# Designing a minibinder against Enhancer of rudimentary homolog

Let's begin with an arginine. It sits on a loop of our target, Enhancer of rudimentary homolog from Parachela, and places a positive charge beside a largely hydrophobic stretch of β-strands. Every structure and binding outcome we'll discuss is computed, and none has been measured.

Here is the target: MAHTILLLQTTANPASRTYCDYETEDECLEGICRIFELNLRKSMPGEGSITYDIRDLYDFIDRLEDISIMVSQEPKGSPLYLPRGKQFIKEAIYELLLRVRNKQ

And here is our starting binder, a helical protein of 91 residues: NLVKKFNKLASKTNKKKYNYEELQELLKELIKVWRKIKKSFLKRITKLRKKKGKSAEKKAEKVKKKFKKYRKQYRKFLKEIAWSIVKLYFQ

The predicted pose of the binder on its target:
């Protein structure tokens, strides 16, 4: 239940730097998945449904020039927002997808 | 007032180079002030739209446009601070 900031740079050009924030870490991770899925749909125009495995998502994350999330440590944490890199994001998404599958 | 505090914080981000801990404090203050501004603007818009009528709706749209302007400024400053933090952290 932590406010989470997504920082994304898709190309070497710093002008491609973007930001989104989310109410929770899970919502942020879901947001990253949606970005990947939109990118995948653009590479497969005309496909009604697409399939991929987790390795496709990991490859997408690895190809990004930069990606980080910052997770709020409020009210007691220090630093206030803890940065997390690509490896953390990959592992957290895997765990999220397992939780979603297990709830079904 | 909240707008003056917000503008002062924005001015600080343009004036000097900050270390990691200072950026974290700036981010905290910016988010805290922004949440109050957001709540204030949304409350005012809701109140105006309950009055019904073209005059009240016109005023609500003016307030909404001002809110969007501040939201754009907030997003710009948050982005600058947040990217600075992660670049220092992962260097």
């Amino acid at each position: 239940m932590a406010h989470t900031i997504l920082l994304l740079q898709t190309t070497a050009n710093p002008a491609s730097r973007t930001y989104c924030d989310y109410e929770t870490e899970d919502e942020c991770l879901e947001g990253i998945c949606r970005i990947f899925e939109l990118n995948l749909r653009k590479s497969m125009p005309g496909e009604g449904s697409i399939t991929y495995d987790i390795r496709d998502l990991y490859d997408f994350i690895d190809r990004l020039e930069d990606i980080s999330i910052m997770v709020s440590q409020e009210p007691k944490g220090s630093p206030l927002y803890l940065p997390r890199g690509k490896q953390f994001i990959k592992e957290a998404i895997y765990e999220l997808l397992l939780r979603v599958r297990n709830k079904q | 007032n909240l707008v003056k505090k917000f503008n002062k914080l924005a001015s600080k981000t343009n004036k000097k180079k900050y270390n990691y801990e200072e950026l974290q404090e700036l981010l905290k203050e910016l988010i805290k002030v922004w949440r109050k501004i957001k709540k204030s603007f949304l409350k005012r818009i809701t109140k105006l739209r309950k009055k019904k009528g073209k005059s009240a709706e016109k005023k609500a749209e003016k307030v909404k446009k001002k809110f969007k302007k501040y939201r754009k400024q907030y997003r710009k400053f948050l982005k600058e601070i947040a990217w600075s933090i992660v670049k220092l952290y992962f260097q």

That arginine is the target's Arg17. The binder's helix 3 lies across it and the neighboring strands, while helix 2 meets the target loop around Tyr81. Mutations are always in the binder, and each mutant is built on the running best and compared with it.

## Trp83Phe, Lys87Leu, Tyr89Phe and Phe90Leu

Of the two, the starting design and this mutant, the predicted better binder is the starting design, by far. In helix 3, Trp83 reaches the target's Leu7, Leu8, Gln9, Arg17 and Asp66, and hydrogen-bonds to the backbone of Thr18. Phenylalanine, smaller and lacking the ring NH, keeps only Leu7 and Arg17. Neither new leucine holds a steady contact, so several losses could share the blame.

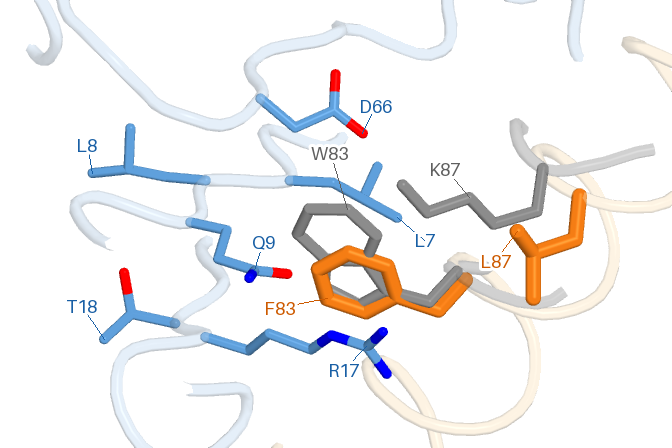
Trp83Phe and Lys87Leu near target Leu7, Arg17, Thr18 and Asp66, with old side chains gray, new ones orange and target residues blue. Here and below, any dashes link polar atoms that lie close in one sampled model; some don't hold up in repeat predictions, and the text doesn't count them.

## Lys87Asp

When you put Lys87Asp into the binder, predicted affinity rises. Lysine pairs with the target's Asp66 but sits near the positive Arg17. Aspartate reverses this, pairing with Arg17 and sitting near the negative Asp66. Apparently Arg17 is the more valuable partner from this position. This mutant becomes the running best.

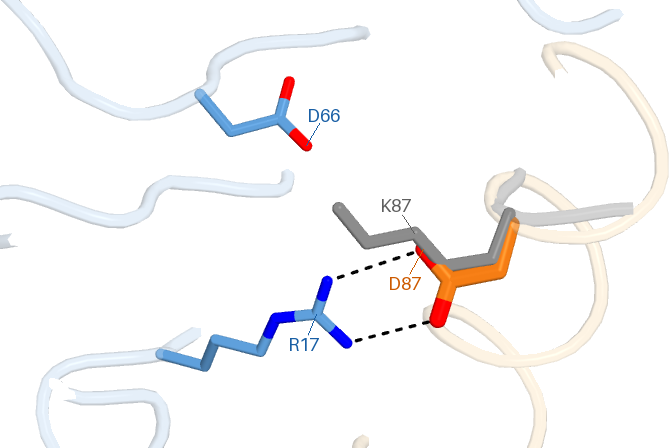
Lys87Asp beside target Arg17 and Asp66.

## Lys79Arg, Trp83Tyr and Phe90Tyr

These substitutions sharply reduce predicted affinity. Tyr83 finds a hydrogen bond to the backbone of target Leu8 but gives up Gln9, Thr18 and Asp66. Arg79 lets go of target Arg17, Tyr90 only grazes the surface, and Asp87 loses its salt bridge. The grip around Arg17 seems to loosen as a whole.

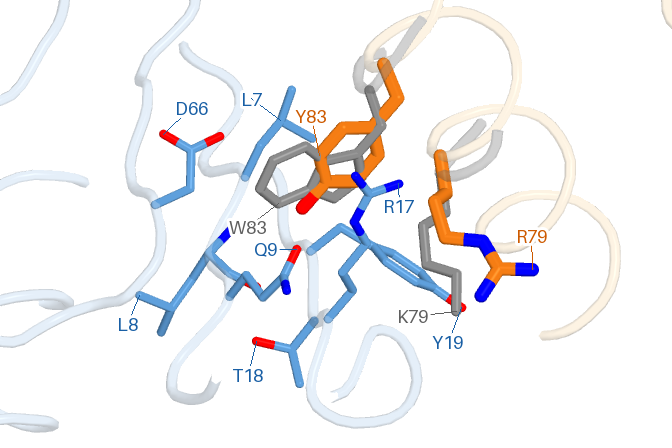
Trp83Tyr and Lys79Arg near target Leu8, Arg17 and Tyr19.

## Arg75Gln, Tyr89His and Phe90Tyr

Between this mutant and the running best, the prediction favors the running best. Gln75 still lies against target Tyr19, and His89 against target Pro83. Tyr90 gains a hydrogen bond to the backbone of target Gly85 but loses phenylalanine's packing with Ser68 and Arg84, possibly a poor exchange.

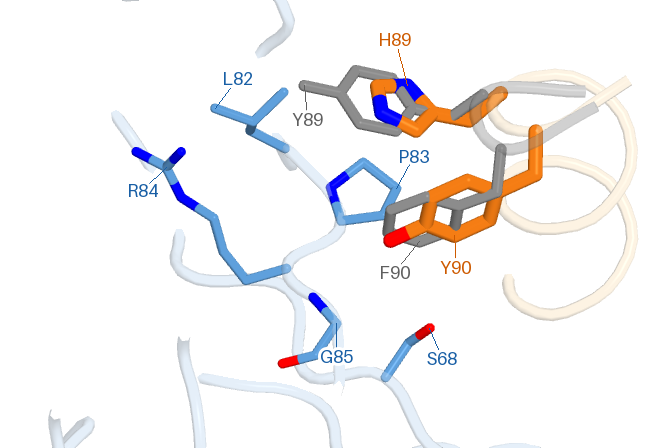
Phe90Tyr and Tyr89His near target Ser68, Pro83 and Gly85.

## Ile31Val

Put Ile31Val into helix 2, and computed affinity falls. Isoleucine rests against the target's Tyr81, whereas valine, one carbon shorter, touches His3 instead. In this background, losing the hydrophobic contact with Tyr81 probably costs more than His3 returns.

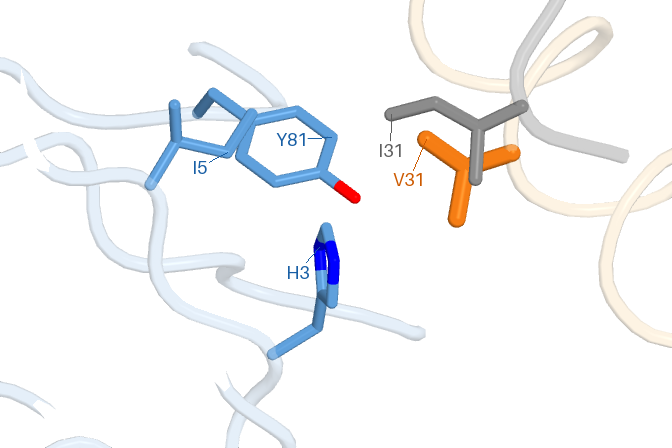
Ile31Val near target His3, Ile5 and Tyr81.

## Glu21His, Leu27Val and Val86Tyr

This combination reduces modelled affinity. Position 21 has no steady contact either way, and Val27 no longer reaches target Ile5. Tyr86 hydrogen-bonds to target Asp66 but leaves Met70 and Pro83, while Trp83 loses touch with Asp66. The large ring may crowd a spot that suits something compact.

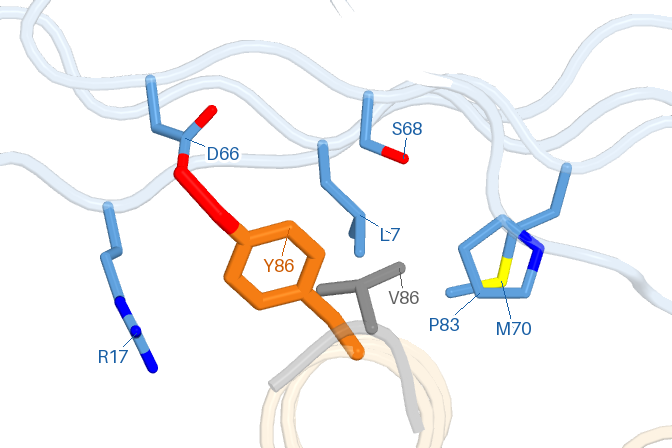
Val86Tyr among target Leu7, Asp66, Ser68, Met70 and Pro83.

## Glu21Leu, Ile85Arg and Phe90Tyr

Of the two designs, the running best is predicted to bind far better. The mutant cannot be placed reliably on the target, so we have no new contacts to read. Ile85 normally lies against target Met70, and a charge on that greasy surface is a plausible, though untested, culprit.

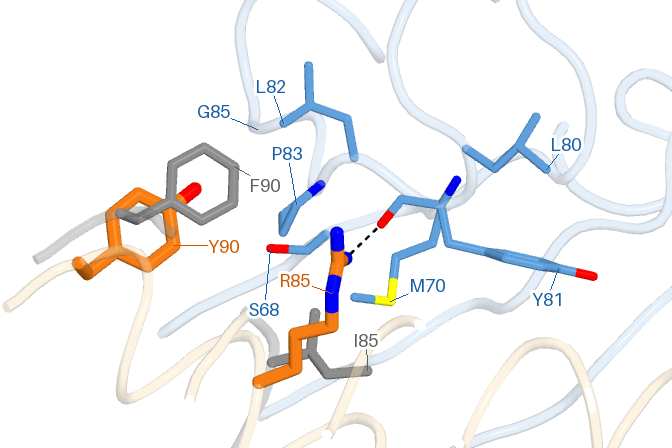
Ile85Arg and Phe90Tyr near target Met70, Pro83 and Gly85.

## Tyr89His

With Tyr89His alone, predicted affinity holds. Both rings rest on the target's Pro83, which suggests that this contact does not need tyrosine's size or hydroxyl. The running best stays.

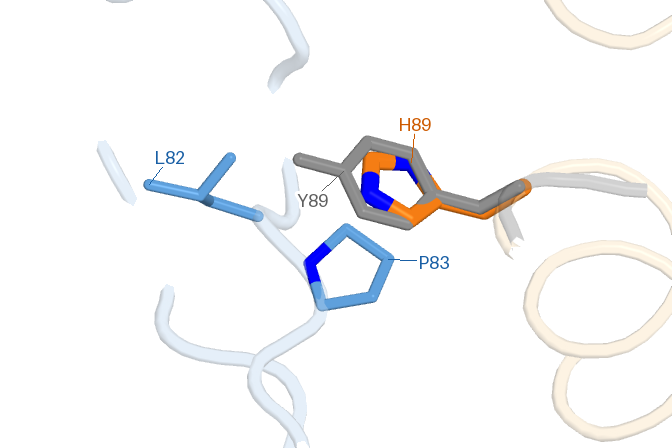
Tyr89His beside target Leu82 and Pro83.

## Glu25Asp, Arg35His, Trp83Gln and Tyr89Val

These substitutions greatly reduce predicted affinity. Positions 25 and 35 are marginal contacts to begin with, and Val89 keeps target Pro83. The conspicuous change is Gln83, which hydrogen-bonds to target Arg17 and Tyr19 but abandons the strand residues Leu7, Leu8 and Gln9.

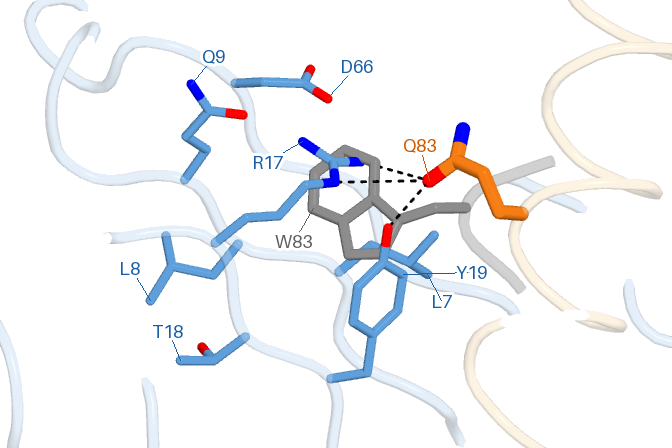
Trp83Gln near target Leu7, Gln9, Arg17 and Tyr19.

## Trp83Asn

Set Trp83Asn against the running best, and the running best is far ahead in predicted binding. Now we have position 83 in isolation. Asparagine makes the same hydrogen bonds as glutamine and likewise leaves Leu7, Leu8 and Gln9, while binder Arg75 and Leu78 slip off target Tyr19. A small amide apparently cannot replace the broad indole, which seems to seat its neighbors too.

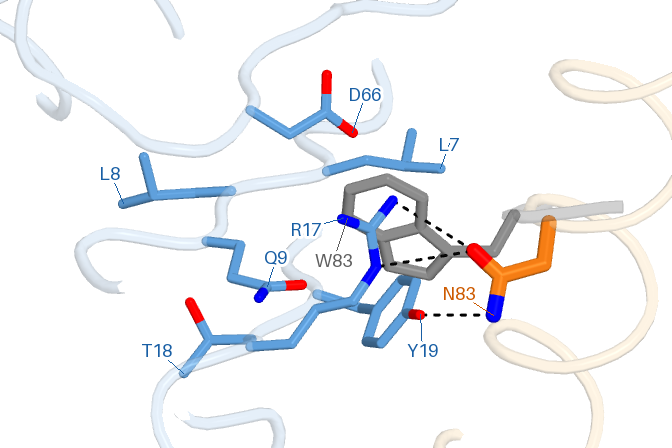
Trp83Asn near target Leu7, Gln9, Arg17 and Tyr19.

## Phe90Leu

When Phe90Leu goes in, expected affinity drops. Phenylalanine spans the target's Ser68, Pro83, Arg84 and Gly85, while leucine merely brushes Ser68. It probably gives up that packing without offering anything in return.

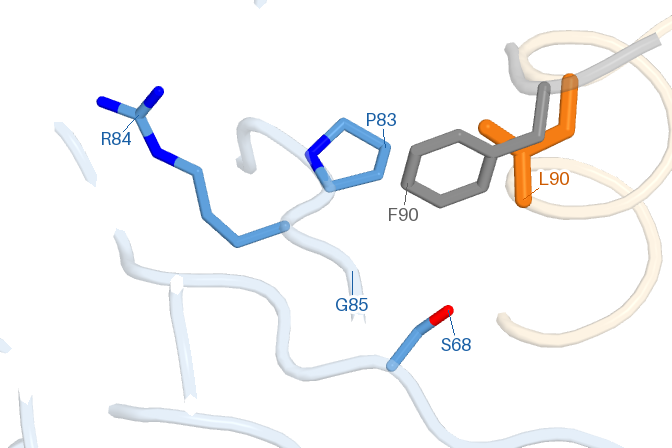
Phe90Leu near target Ser68, Pro83, Arg84 and Gly85.

## Asn19Ser, Arg35Ser, Glu61Asp and Tyr89Glu

This set lowers computed affinity. Positions 19 and 61 make no steady contact, Ser35 loses only a faint touch on target His3, and Glu89 still meets target Pro83. The contacts do not explain the decline.

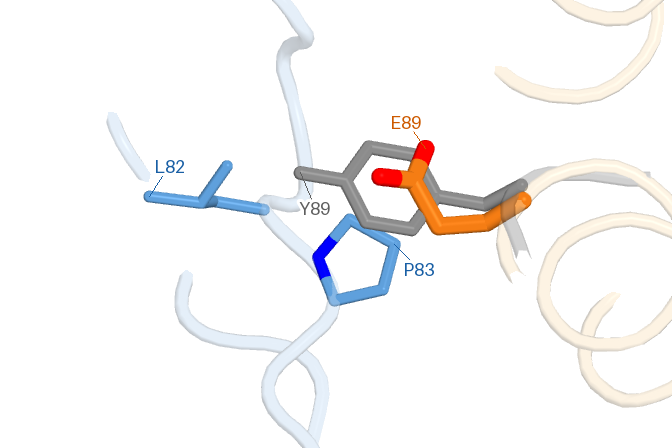
Tyr89Glu beside target Leu82 and Pro83.

## Glu21Phe, Glu25Met, Val86Ile and Tyr89Leu

Of the mutant and the running best, the predicted better binder is the running best. Phe21 and Met25 reach the target's Leu80 and Pro79, but binder Lys28 and Tyr20 lose those same partners. Ile86 trades target Pro83 for Ser68, and Leu89 stays on Pro83. The added hydrophobic bulk seems mostly to reshuffle contacts.

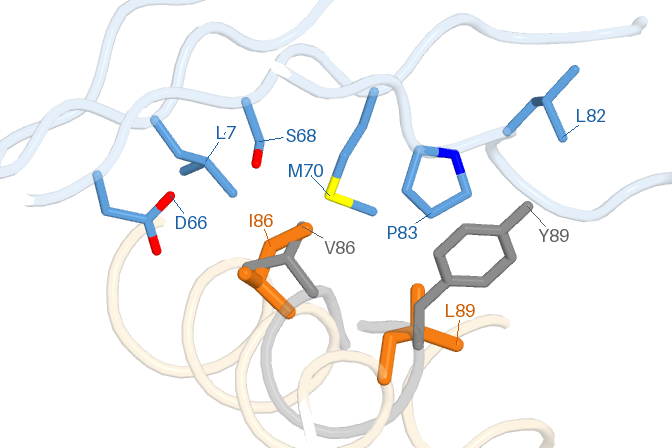
Val86Ile and Tyr89Leu near target Leu7, Ser68, Met70 and Pro83.

## Leu78Ala, Tyr89His and Phe90Arg

Put these into the binder, and predicted affinity rises. Ala78 keeps target Tyr19, and His89 keeps target Pro83. Arg90 gives up phenylalanine's packing but forms a salt bridge with target Asp66, whose partner was lost with Lys87. Binder Arg35 also pairs with target Glu23, although contacts with Ile5 and Met70 lapse.

Pairing both Arg17 and Asp66 is an attractive explanation, but Arg90 is never tested alone. All three mutations carry forward.

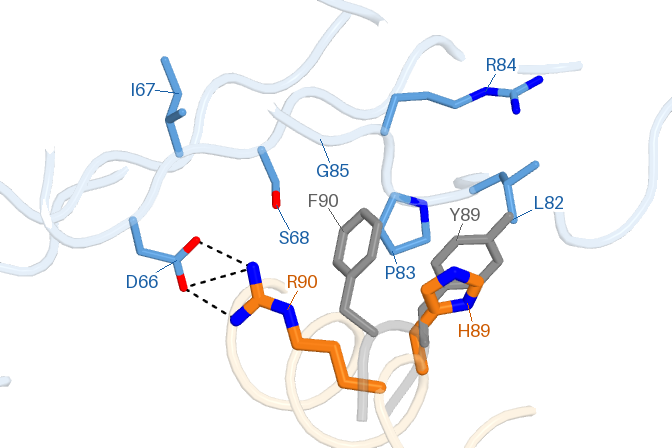
Phe90Arg and Tyr89His near target Asp66, Ser68 and Pro83.

## Lys28Ala

The Lys28Ala substitution is about neutral for predicted affinity. Alanine largely surrenders lysine's packing on target Leu80. Perhaps in compensation, binder Gln24 gains a hydrogen bond to that residue's backbone, and Leu27 and Ile31 meet target Ile5. The running best is unchanged.

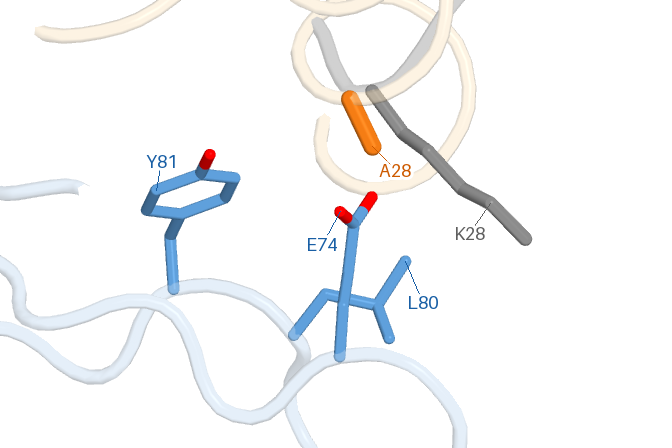
Lys28Ala near target Glu74, Leu80 and Tyr81.

## Lys28Ala, Ile31Val, Gln73Ile and Glu80Lys

Of the two, the running best and this mutant, the predicted better binder is the mutant. That is surprising, since Ala28 alone is neutral and Val31 alone hurts in an earlier background. Val31 again lacks target Tyr81, and neither Ile73 nor Lys80 steadily touches the target.

Binder Gln24 bonds to the Leu80 backbone and Leu27 regains Ile5, but both happen with Ala28 alone. Binder Lys79 does add packing on Arg17, yet the contacts leave the cause unsettled. We keep all four mutations.

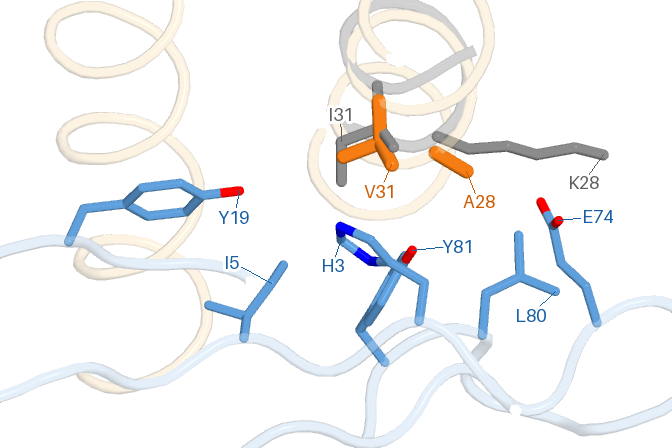
Ile31Val and Lys28Ala near target His3, Ile5, Leu80 and Tyr81.

## Gln24Leu

With Gln24Leu in place, modelled affinity holds. Glutamine hydrogen-bonds to the backbone of target Leu80 and Tyr81. Leucine cannot, but it packs against Leu80 and Leu82, apparently an even trade. We stay with glutamine.

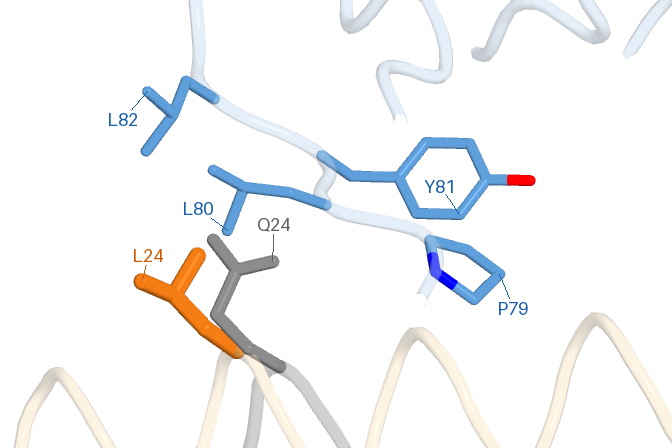
Gln24Leu beside target Pro79, Leu80, Tyr81 and Leu82.

## Asn14Glu

Asn14Glu leaves predicted affinity about the same. This position is in helix 1, and neither side chain makes steady contact, so the new charge presumably goes unnoticed by the target. It is not kept.

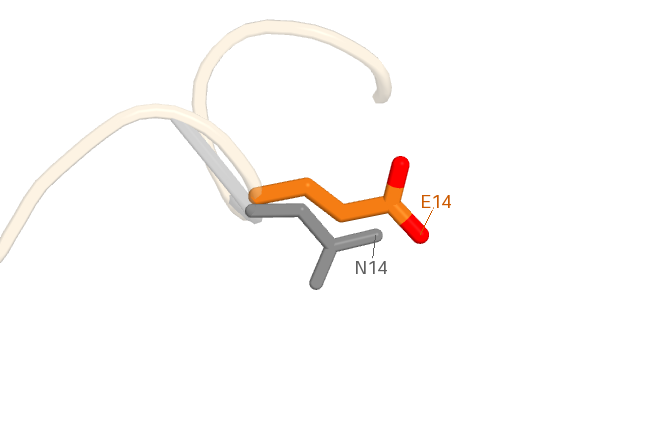
Asn14Glu, with no target residue near enough to draw.

## Leu27Ala, Arg35Ala, Lys79Arg and His89Phe

Between this mutant and the running best, the prediction favors neither. Ala27 loses target Ile5 and Tyr81, and Ala35 loses His3 and the Glu23 salt bridge. Arg79 keeps the hydrogen bond to Arg17's backbone, Phe89 adds target Leu82, and binder Lys32 pairs with target Glu74. Gains may offset losses, and the running best stands.

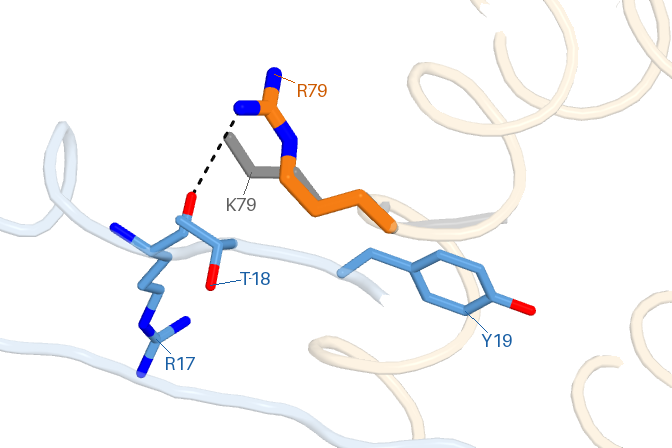
Lys79Arg near target Arg17, Thr18 and Tyr19.

## What this target wants from a binder

The best design overall carries Lys28Ala, Ile31Val, Gln73Ile, Leu78Ala, Glu80Lys, Lys87Asp, Tyr89His and Phe90Arg. It is predicted to bind far better than the start, with a confidently modelled interface.

Its sequence is: NLVKKFNKLASKTNKKKYNYEELQELLAELVKVWRKIKKSFLKRITKLRKKKGKSAEKKAEKVKKKFKKYRKIYRKFAKKIAWSIVDLHRQ

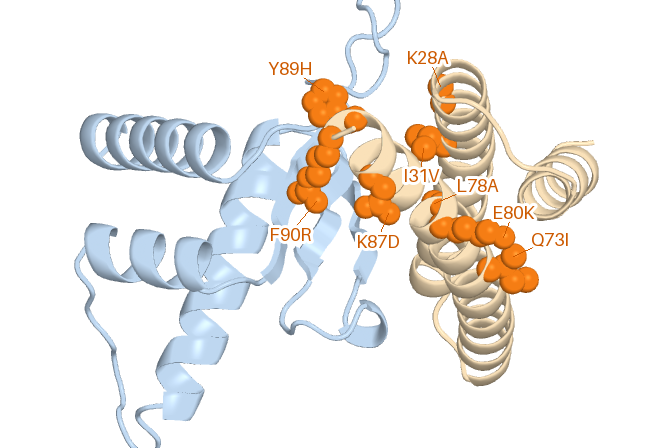
The final complex, with the target pale blue, the binder pale orange and side chains that differ from the start as orange spheres.

Above all, the predictions favor tryptophan at binder position 83, covering the target from Leu7 to Arg17 and bonding to the Thr18 backbone. Every mutant that replaces it fares far worse.

Next, they favor matched charges: aspartate at 87 for target Arg17 and, on less direct evidence, arginine at 90 for target Asp66. Around these, they favor a compact valine at 86 over target Leu7 and Pro83, isoleucine at 85, and a long basic residue at 79 bonding to Arg17's backbone. At 89, either tyrosine or histidine serves against Pro83.

Helix 2 appears more forgiving. Position 24 takes glutamine or leucine against the target's Leu80 loop, position 28 can be small, and the choice at 31 seems to depend on its surroundings.

The predictions argue against shrinking Trp83 or putting leucine at 90 and, more tentatively, against tyrosine at 90, extra bulk at 86 or a charge at 85.